Mutations in an antibody Fv modelled against 50S ribosomal protein L11 methyltransferase

The target is 50S ribosomal protein L11 methyltransferase from Enterobacteriaceae, possibly a single domain of it.

Target sequence: MIDFGCGSGILAIAALKLGAAKAIGVDIDPQAIQASRDNAERNGVSDRLELYLPKDQPDAMKADVVVANILAGPLRELAPLISVLPVEGGLLGLSGILASQAESVCDAYAELFTLDPVRRKRRVVPHYWP

Starting Fv, with heavy chain (HC) and light chain (LC) each numbered sequentially: VH: QVQLVQSGAEVKKPGSSVKVSCKVSGGSLFYYGTNWVRQAPGQGLEWMGRISLYYEVTNYAQKFQGRVTITADESTSTAYMELSSLRSEDTAVYYCARSVGRLGPTIWGQGTMVTVSS VL: DIQMTQSPSSLSASVGDRVTITCQASQDISNFLNWYQHKPGKAPNLLISDATSLQTGVPSRFSGSGSGTHFTFTISSLQPEDIATYYCQHFPIRGPATFGQGTKLEIK

This is the structural model for those sequences.
């Protein structure tokens, strides 16, 4: 699993607690990376979580599940980069998107998934959190 | 729609420097690599260097190391390439080009002709 | 810097022919290789990324294969609009990128 824009690491850590074998968190904020590291240690999952600033991330980064919970602007601008993170047949989950933004965000990703079956394209509209 | 708009053509004398600008229109330059590629008359494409603010990297081809400086100004969404100690063989069209991660350049500026003559 | 060596430097073929261009890297670059088409007066056009991945809108007659140090670009049935110079390119996230010297493709 890849948690793109991981923040405090909540999504990556939750996935590991729910049985994911391995997770990768990426964030541009060094404080987010440190918070994720600290939270992973508190939750006993440090050995299954890799954390990177963009400058430190591996050249070949792939996962069967990728989640990106970041603002719609960056989601659109980073579409070429985020769209290559899932393996063939992998899943991409986009969250934190208002319903009014969903079509423009989905359009940015539709071009990069045109070779995949319909089940490989994901649209999060509206993203609703309890 | 994203466009890369470069500064105009320049005529320079040997030993001088040139600074070419590349303004990003319709987007920001933070998330993208800005690459500089040149093509001399009758020659192939030659990658000179890149700046990426997102990956915090500036890279130069070994051939140009020490003569080329690439910078970016986020506030104006403009990247710059400065080539010093110009020679006649530096006569070329210079392109800026935008890349994302390992995807090579996909959006190109219109090119800037730099002529080096005595 | 990684050196990228294309073969041949120029090529002349007939419409309908199968065209093959090779590219060799001076060291292992995994699948981090792109193929570009460059027509006079136009910007270079990315056809293939990651050695084999066809870009959106690129005709299926174009294909790429290989990994490591040896890569192949193929046009299965040459069309008149395919007259161009073709480049391979190694393009890492970090570190210098390199174009091959190019292959000029002409129609007989």

Every structure and every verdict on binding here comes from computed prediction, and none from measurement.

Mutant 1. With the starting Fv as the template, we change HC tyrosine 55 to arginine and LC threonine 56 to serine. The tyrosine, in CDR-H2, lies against target Pro54 and Gln57, and the threonine, in CDR-L2, against target Glu111. The predicted affinity comes out far behind the template's. The mutant has no reliable placement on the target, so there are no new contacts to read. A flexible, charged arginine may be a poor cover for a proline, though the serine could share the blame.

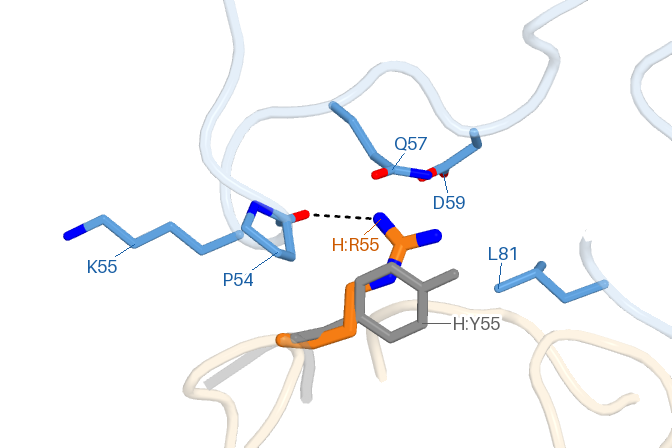
HC tyrosine 55 to arginine near target Pro54, Lys55 and Gln57, with the old side chain gray, the new one orange and the target blue. Here and below, any dashes link polar atoms that lie close in one sampled model; the text counts only contacts that most of the models share.

Mutant 2. HC tyrosine 31 goes to tryptophan and LC isoleucine 93 to arginine. The tyrosine, in CDR-H1, rests on the target helix at Glu77 and Leu78, while the isoleucine, in CDR-L3, touches target Asp59. After these mutations the predicted affinity is lower, and the docking is uncertain. An arginine beside an aspartate looks attractive, but LC Arg94 already pairs with Asp59, so another may add little. The larger indole could also fit the helix poorly.

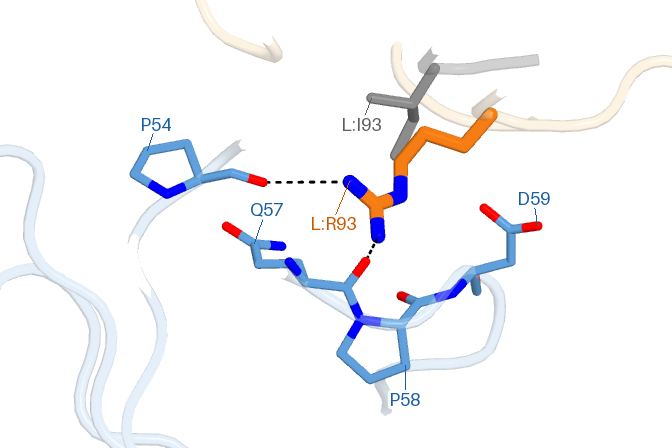
LC isoleucine 93 to arginine beside target Gln57, Pro58 and Asp59.

Mutant 3. In CDR-H2 we take HC tyrosine 54 to phenylalanine and HC tyrosine 55 to leucine. Tyr54 sits on a nonpolar patch formed by target Ile28, Pro54 and Leu81, and Tyr55 covers target Pro54 and Gln57. The predicted effect on affinity is strongly detrimental, and no convincing complex emerges. Phenylalanine drops only a hydroxyl, whereas leucine gives up the flat ring that suits a proline. That makes leucine the likelier culprit, although the pair cannot be separated.

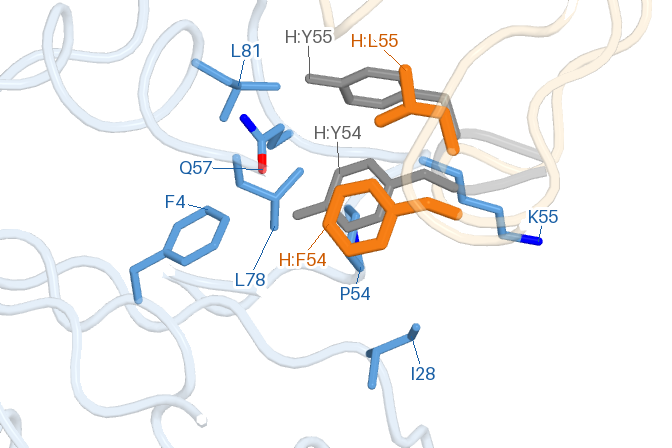
HC tyrosine 54 to phenylalanine and tyrosine 55 to leucine around target Ile28, Pro54, Gln57 and Leu81.

Mutant 4. HC serine 28 becomes alanine and HC tyrosine 31 becomes aspartate, both in CDR-H1. The serine hydrogen-bonds to target Glu77, and the tyrosine leans on that glutamate and on Leu78. The model expects binding to fall sharply and cannot settle on an orientation. Alanine has no hydroxyl to offer, and aspartate swaps a broad ring for a negative charge near Glu77. Either could undermine the hold on this helix.

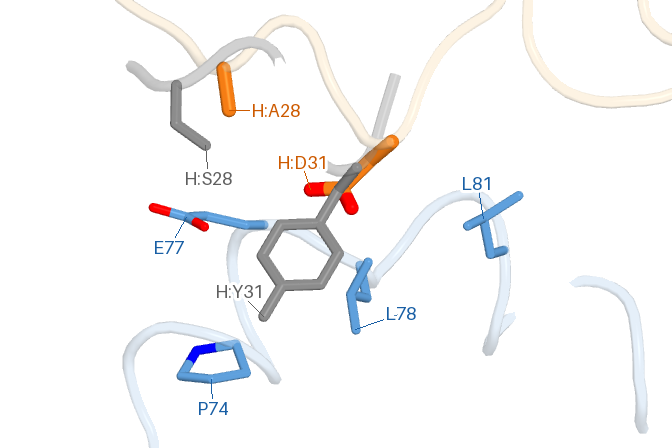
HC serine 28 to alanine and tyrosine 31 to aspartate facing target Pro74, Glu77 and Leu78.

Mutant 5. We mutate HC tyrosine 31 to lysine and HC tyrosine 55 to histidine. These rings contact target Glu77 and Leu78, and target Pro54 and Gln57, respectively. In the prediction, this Fv underperforms the template by a wide margin and has no well-defined binding mode. Lysine might complement Glu77, but it offers Leu78 little flat surface, and histidine is smaller and more polar than tyrosine. The shape of these side chains probably matters more than a matching charge.

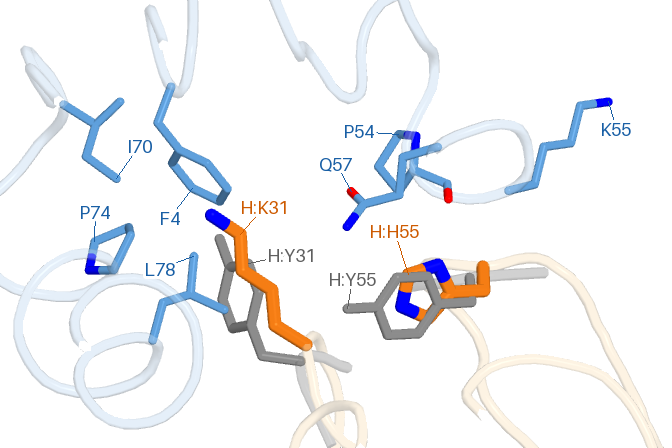
HC tyrosine 31 to lysine and tyrosine 55 to histidine, overlaid on the template's pose near target Pro54, Gln57, Pro74 and Leu78.

Mutant 6. HC arginine 102 goes to threonine and LC arginine 94 to tyrosine. Arg102, in CDR-H3, hydrogen-bonds to the backbone of target Asp59. Arg94, in CDR-L3, makes a salt bridge with Asp59 and hydrogen-bonds to the backbone of target Pro54, Lys55 and Gln57. With these mutations the Fv is predicted to hold the target much less firmly, and its position is unresolved. A guanidinium can serve several backbone carbonyls and a carboxylate at once, which neither replacement can do. Losing that network is the likely cause.

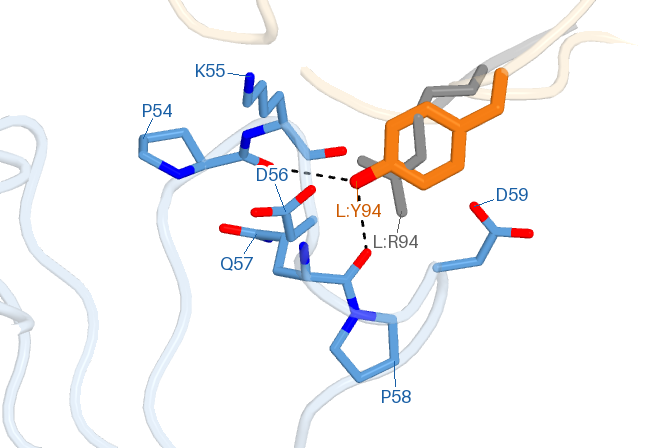
LC arginine 94 to tyrosine against the target stretch from Pro54 to Asp59.

Mutant 7. Next come HC tyrosine 54 to arginine and HC glycine 101 to arginine. The tyrosine covers target Ile28, Pro54 and Leu81, and the glycine, in CDR-H3, just grazes Leu81. Set against the template, the computed affinity comes out far behind, without a trustworthy model of the complex. Both mutations bring charge to a greasy surface, where shedding water is costly. Replacing the glycine may also crowd or strain the loop.

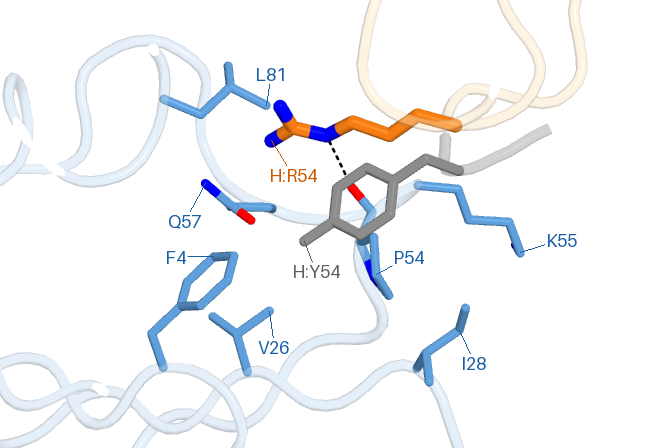
HC tyrosine 54 to arginine near target Phe4, Ile28, Pro54 and Leu81.

Mutant 8. HC leucine 29 becomes phenylalanine and HC valine 100 becomes leucine. Leu29, in CDR-H1, makes no consistent contact with the target, while Val100, in CDR-H3, sits against target Pro80 and Leu81. After these mutations the predicted affinity is higher, and this mutant becomes the template. Leu100 keeps the same partners, Phe29 still has no lasting contact, and HC Tyr55 loses its contact with target Gln57. The longer leucine may fit the helix more snugly, or Phe29 may support its own loop, but the contacts alone do not explain the gain.

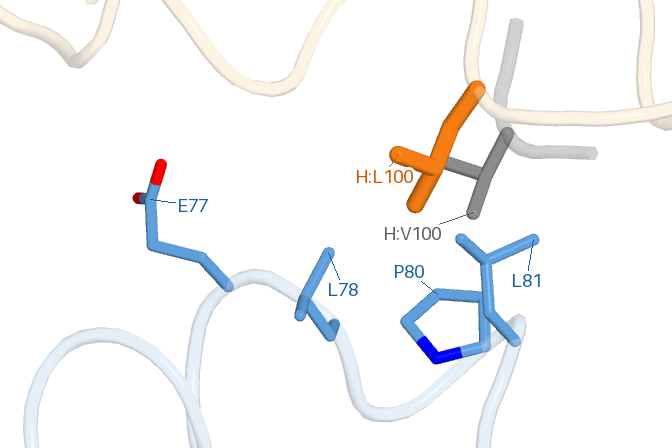
HC valine 100 to leucine against target Leu78, Pro80 and Leu81.

Mutant 9. We change HC tyrosine 54 to isoleucine and LC threonine 56 to serine. In the present template the tyrosine touches target Ile28 and Pro54, and the threonine only brushes target Glu111. The predicted effect on affinity is detrimental. Yet Ile54 keeps both partners, Ser56 hydrogen-bonds to Glu111, and HC Glu56 gains a salt bridge to target Lys55, so the contacts do not account for the loss. Perhaps a branched side chain covers the patch less well than a ring, and exposed polar bonds repay little.

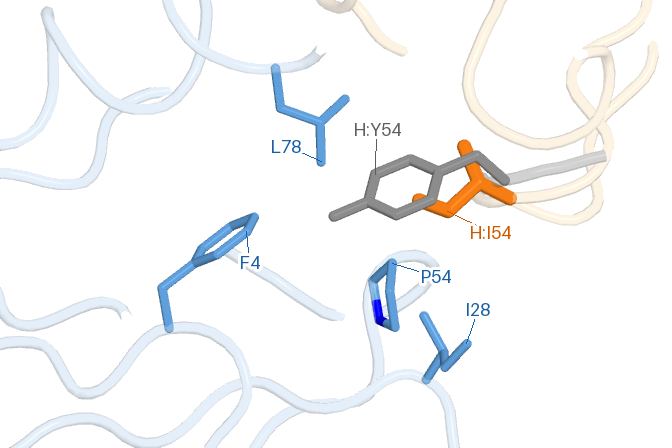
HC tyrosine 54 to isoleucine among target Phe4, Ile28, Pro54 and Leu78.

Mutant 10. HC tyrosine 55 goes to phenylalanine and HC leucine 100 to threonine. The tyrosine now rests on target Pro54, and the leucine on target Pro80 and Leu81. The model expects binding to fall. Phe55 spreads over Pro54, Gln57 and Leu81, but Thr100 scarcely reaches Pro80 and Leu81. The short, polar threonine probably gives up more hydrophobic packing than the phenylalanine adds, though the missing tyrosine hydroxyl may count too.

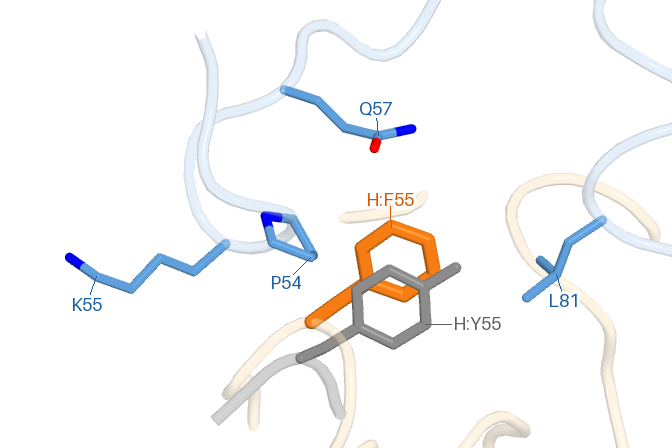
HC tyrosine 55 to phenylalanine beside target Pro54, Gln57 and Leu81.

Mutant 11. We pair HC tyrosine 31 to tryptophan with HC glycine 101 to valine. In this template the tyrosine lies on target Pro74 and Leu78, and the glycine is at the edge of target Leu81. The Fv is predicted to underperform the template badly, and it finds no dependable docking. Trp31 has now appeared in two losing mutants, as has a side chain at HC 101. Limited room at either site would explain this, but neither mutation is seen alone.

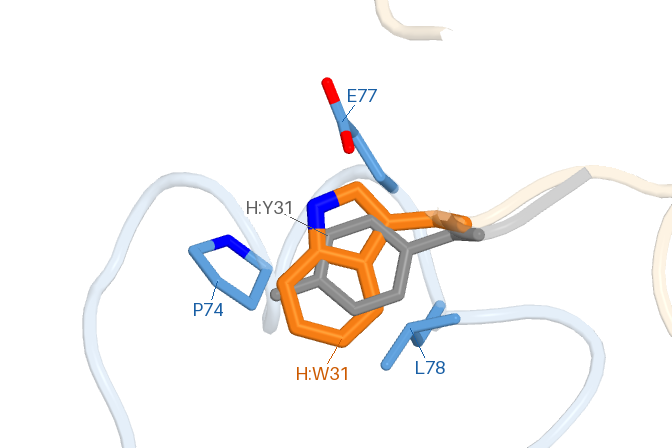
HC tyrosine 31 to tryptophan facing target Pro74, Glu77 and Leu78.

Mutant 12. HC serine 28 becomes aspartate and HC leucine 100 becomes tryptophan. The serine hydrogen-bonds to target Glu77, and the leucine lies against target Pro80 and Leu81. With these mutations the modelled hold on the target is much weaker, and the arrangement of the complex is in doubt. Aspartate would put one carboxylate next to another, and an indole may be too large for a site that accommodates valine or leucine.

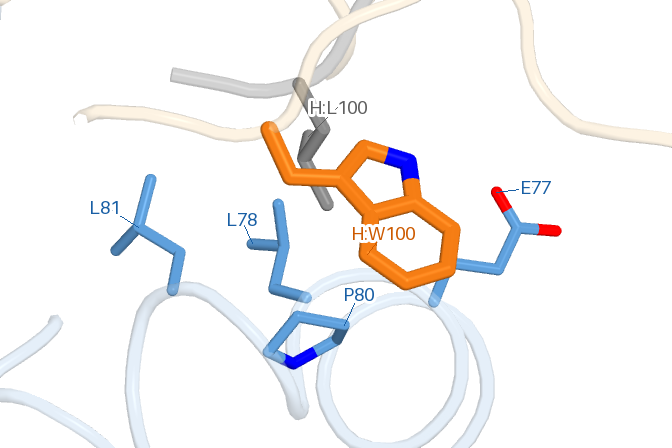
HC leucine 100 to tryptophan near target Leu78, Pro80 and Leu81.

Mutant 13. In CDR-H1 we take HC serine 28 to arginine and HC tyrosine 32 to phenylalanine. The serine hydrogen-bonds to target Glu77, which the tyrosine now only skims. The predicted affinity comes out ahead, and this mutant is the new template. Arg28 lies along target Gly73, Pro74 and Glu77, making both a salt bridge and a backbone hydrogen bond to the glutamate, and Phe32 settles against it too. HC Arg98 also gains a salt bridge to Glu77, and HC Phe30 meets target Ile28. Charge pairing backed by packing is a plausible reason, consistent with the losses in the alanine and aspartate mutants at HC 28, though Phe32 may contribute.

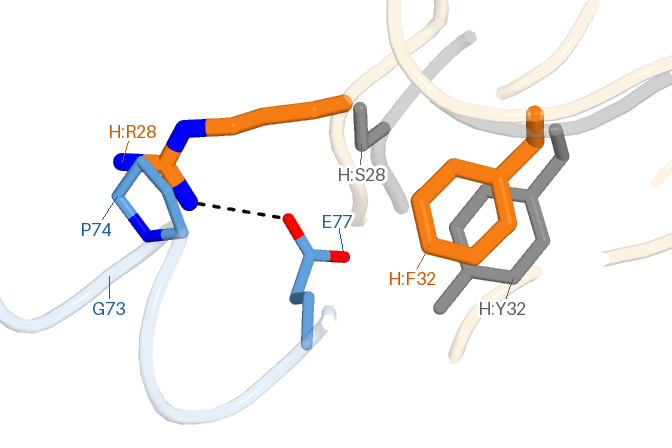
HC serine 28 to arginine and tyrosine 32 to phenylalanine around target Gly73, Pro74 and Glu77.

Mutant 14. In CDR-H2, HC tyrosine 54 goes to phenylalanine and HC threonine 58 to glutamate. The tyrosine touches target Ile28 and Pro54, while the threonine has no persistent target contact. After these mutations the predicted affinity is higher, and both are kept. Phe54 retains its partners and adds target Trp129, while Glu58 makes no regular contact. A ring without a hydroxyl may sit better in this nonpolar patch, although an indirect effect of Glu58 is possible. Phe54 also appears in mutant 3, on a different template, which points further toward Leu55 as the trouble there.

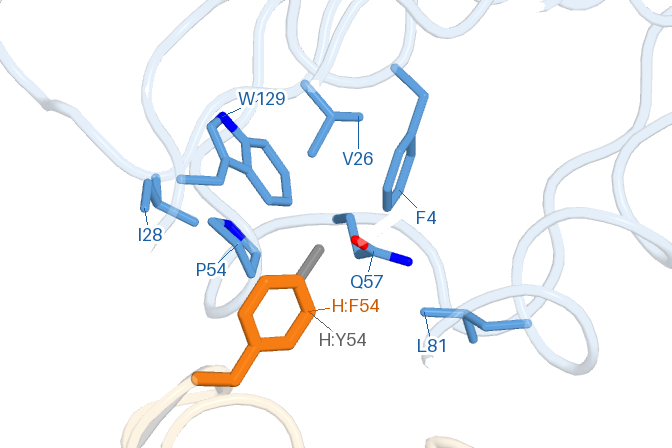
HC tyrosine 54 to phenylalanine among target Ile28, Pro54, Leu81 and Trp129.

Mutant 14 is the best design overall, predicted to bind far better than the starting Fv, with moderate confidence in the modelled interface. It carries HC Arg28, Phe29, Phe32, Phe54, Glu58 and Leu100, and an unchanged LC.

Final sequence: VH: QVQLVQSGAEVKKPGSSVKVSCKVSGGRFFYFGTNWVRQAPGQGLEWMGRISLFYEVENYAQKFQGRVTITADESTSTAYMELSSLRSEDTAVYYCARSLGRLGPTIWGQGTMVTVSS VL: DIQMTQSPSSLSASVGDRVTITCQASQDISNFLNWYQHKPGKAPNLLISDATSLQTGVPSRFSGSGSGTHFTFTISSLQPEDIATYYCQHFPIRGPATFGQGTKLEIK

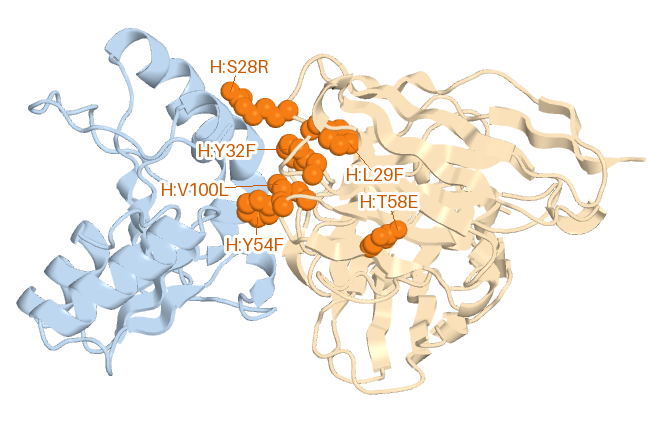
The whole final complex, with the target pale blue, the Fv pale orange and the side chains that differ from the start as orange spheres.

The predictions favor a hydrophobic center flanked by arginines, with the caveat that every mutation comes paired with another. The center takes an aromatic ring at HC 54, for target Ile28, Pro54 and Trp129, and a medium-sized aliphatic side chain such as leucine at HC 100, for target Leu78, Pro80 and Leu81. Tyrosine remains the choice at HC 55, over target Pro54, and at HC 31, which in the final model contacts target Pro74 and Leu78 and hydrogen-bonds to the backbone of Trp129 and Pro130. On one flank, target Glu77 is met by HC Arg28 and Arg98, with HC Phe32 alongside. On the other, LC Arg94 and HC Arg102 engage the target stretch from Pro54 to Asp59.

The predictions argue against acidic residues near target Glu77, charged or polar replacements in the center, tryptophan at HC 31 or 100, replacing HC Gly101, and giving up the arginines at target Asp59. They favor side chains that match both the shape and the charge of their site, since an extra hydrogen bond or salt bridge does not always come with better predicted binding.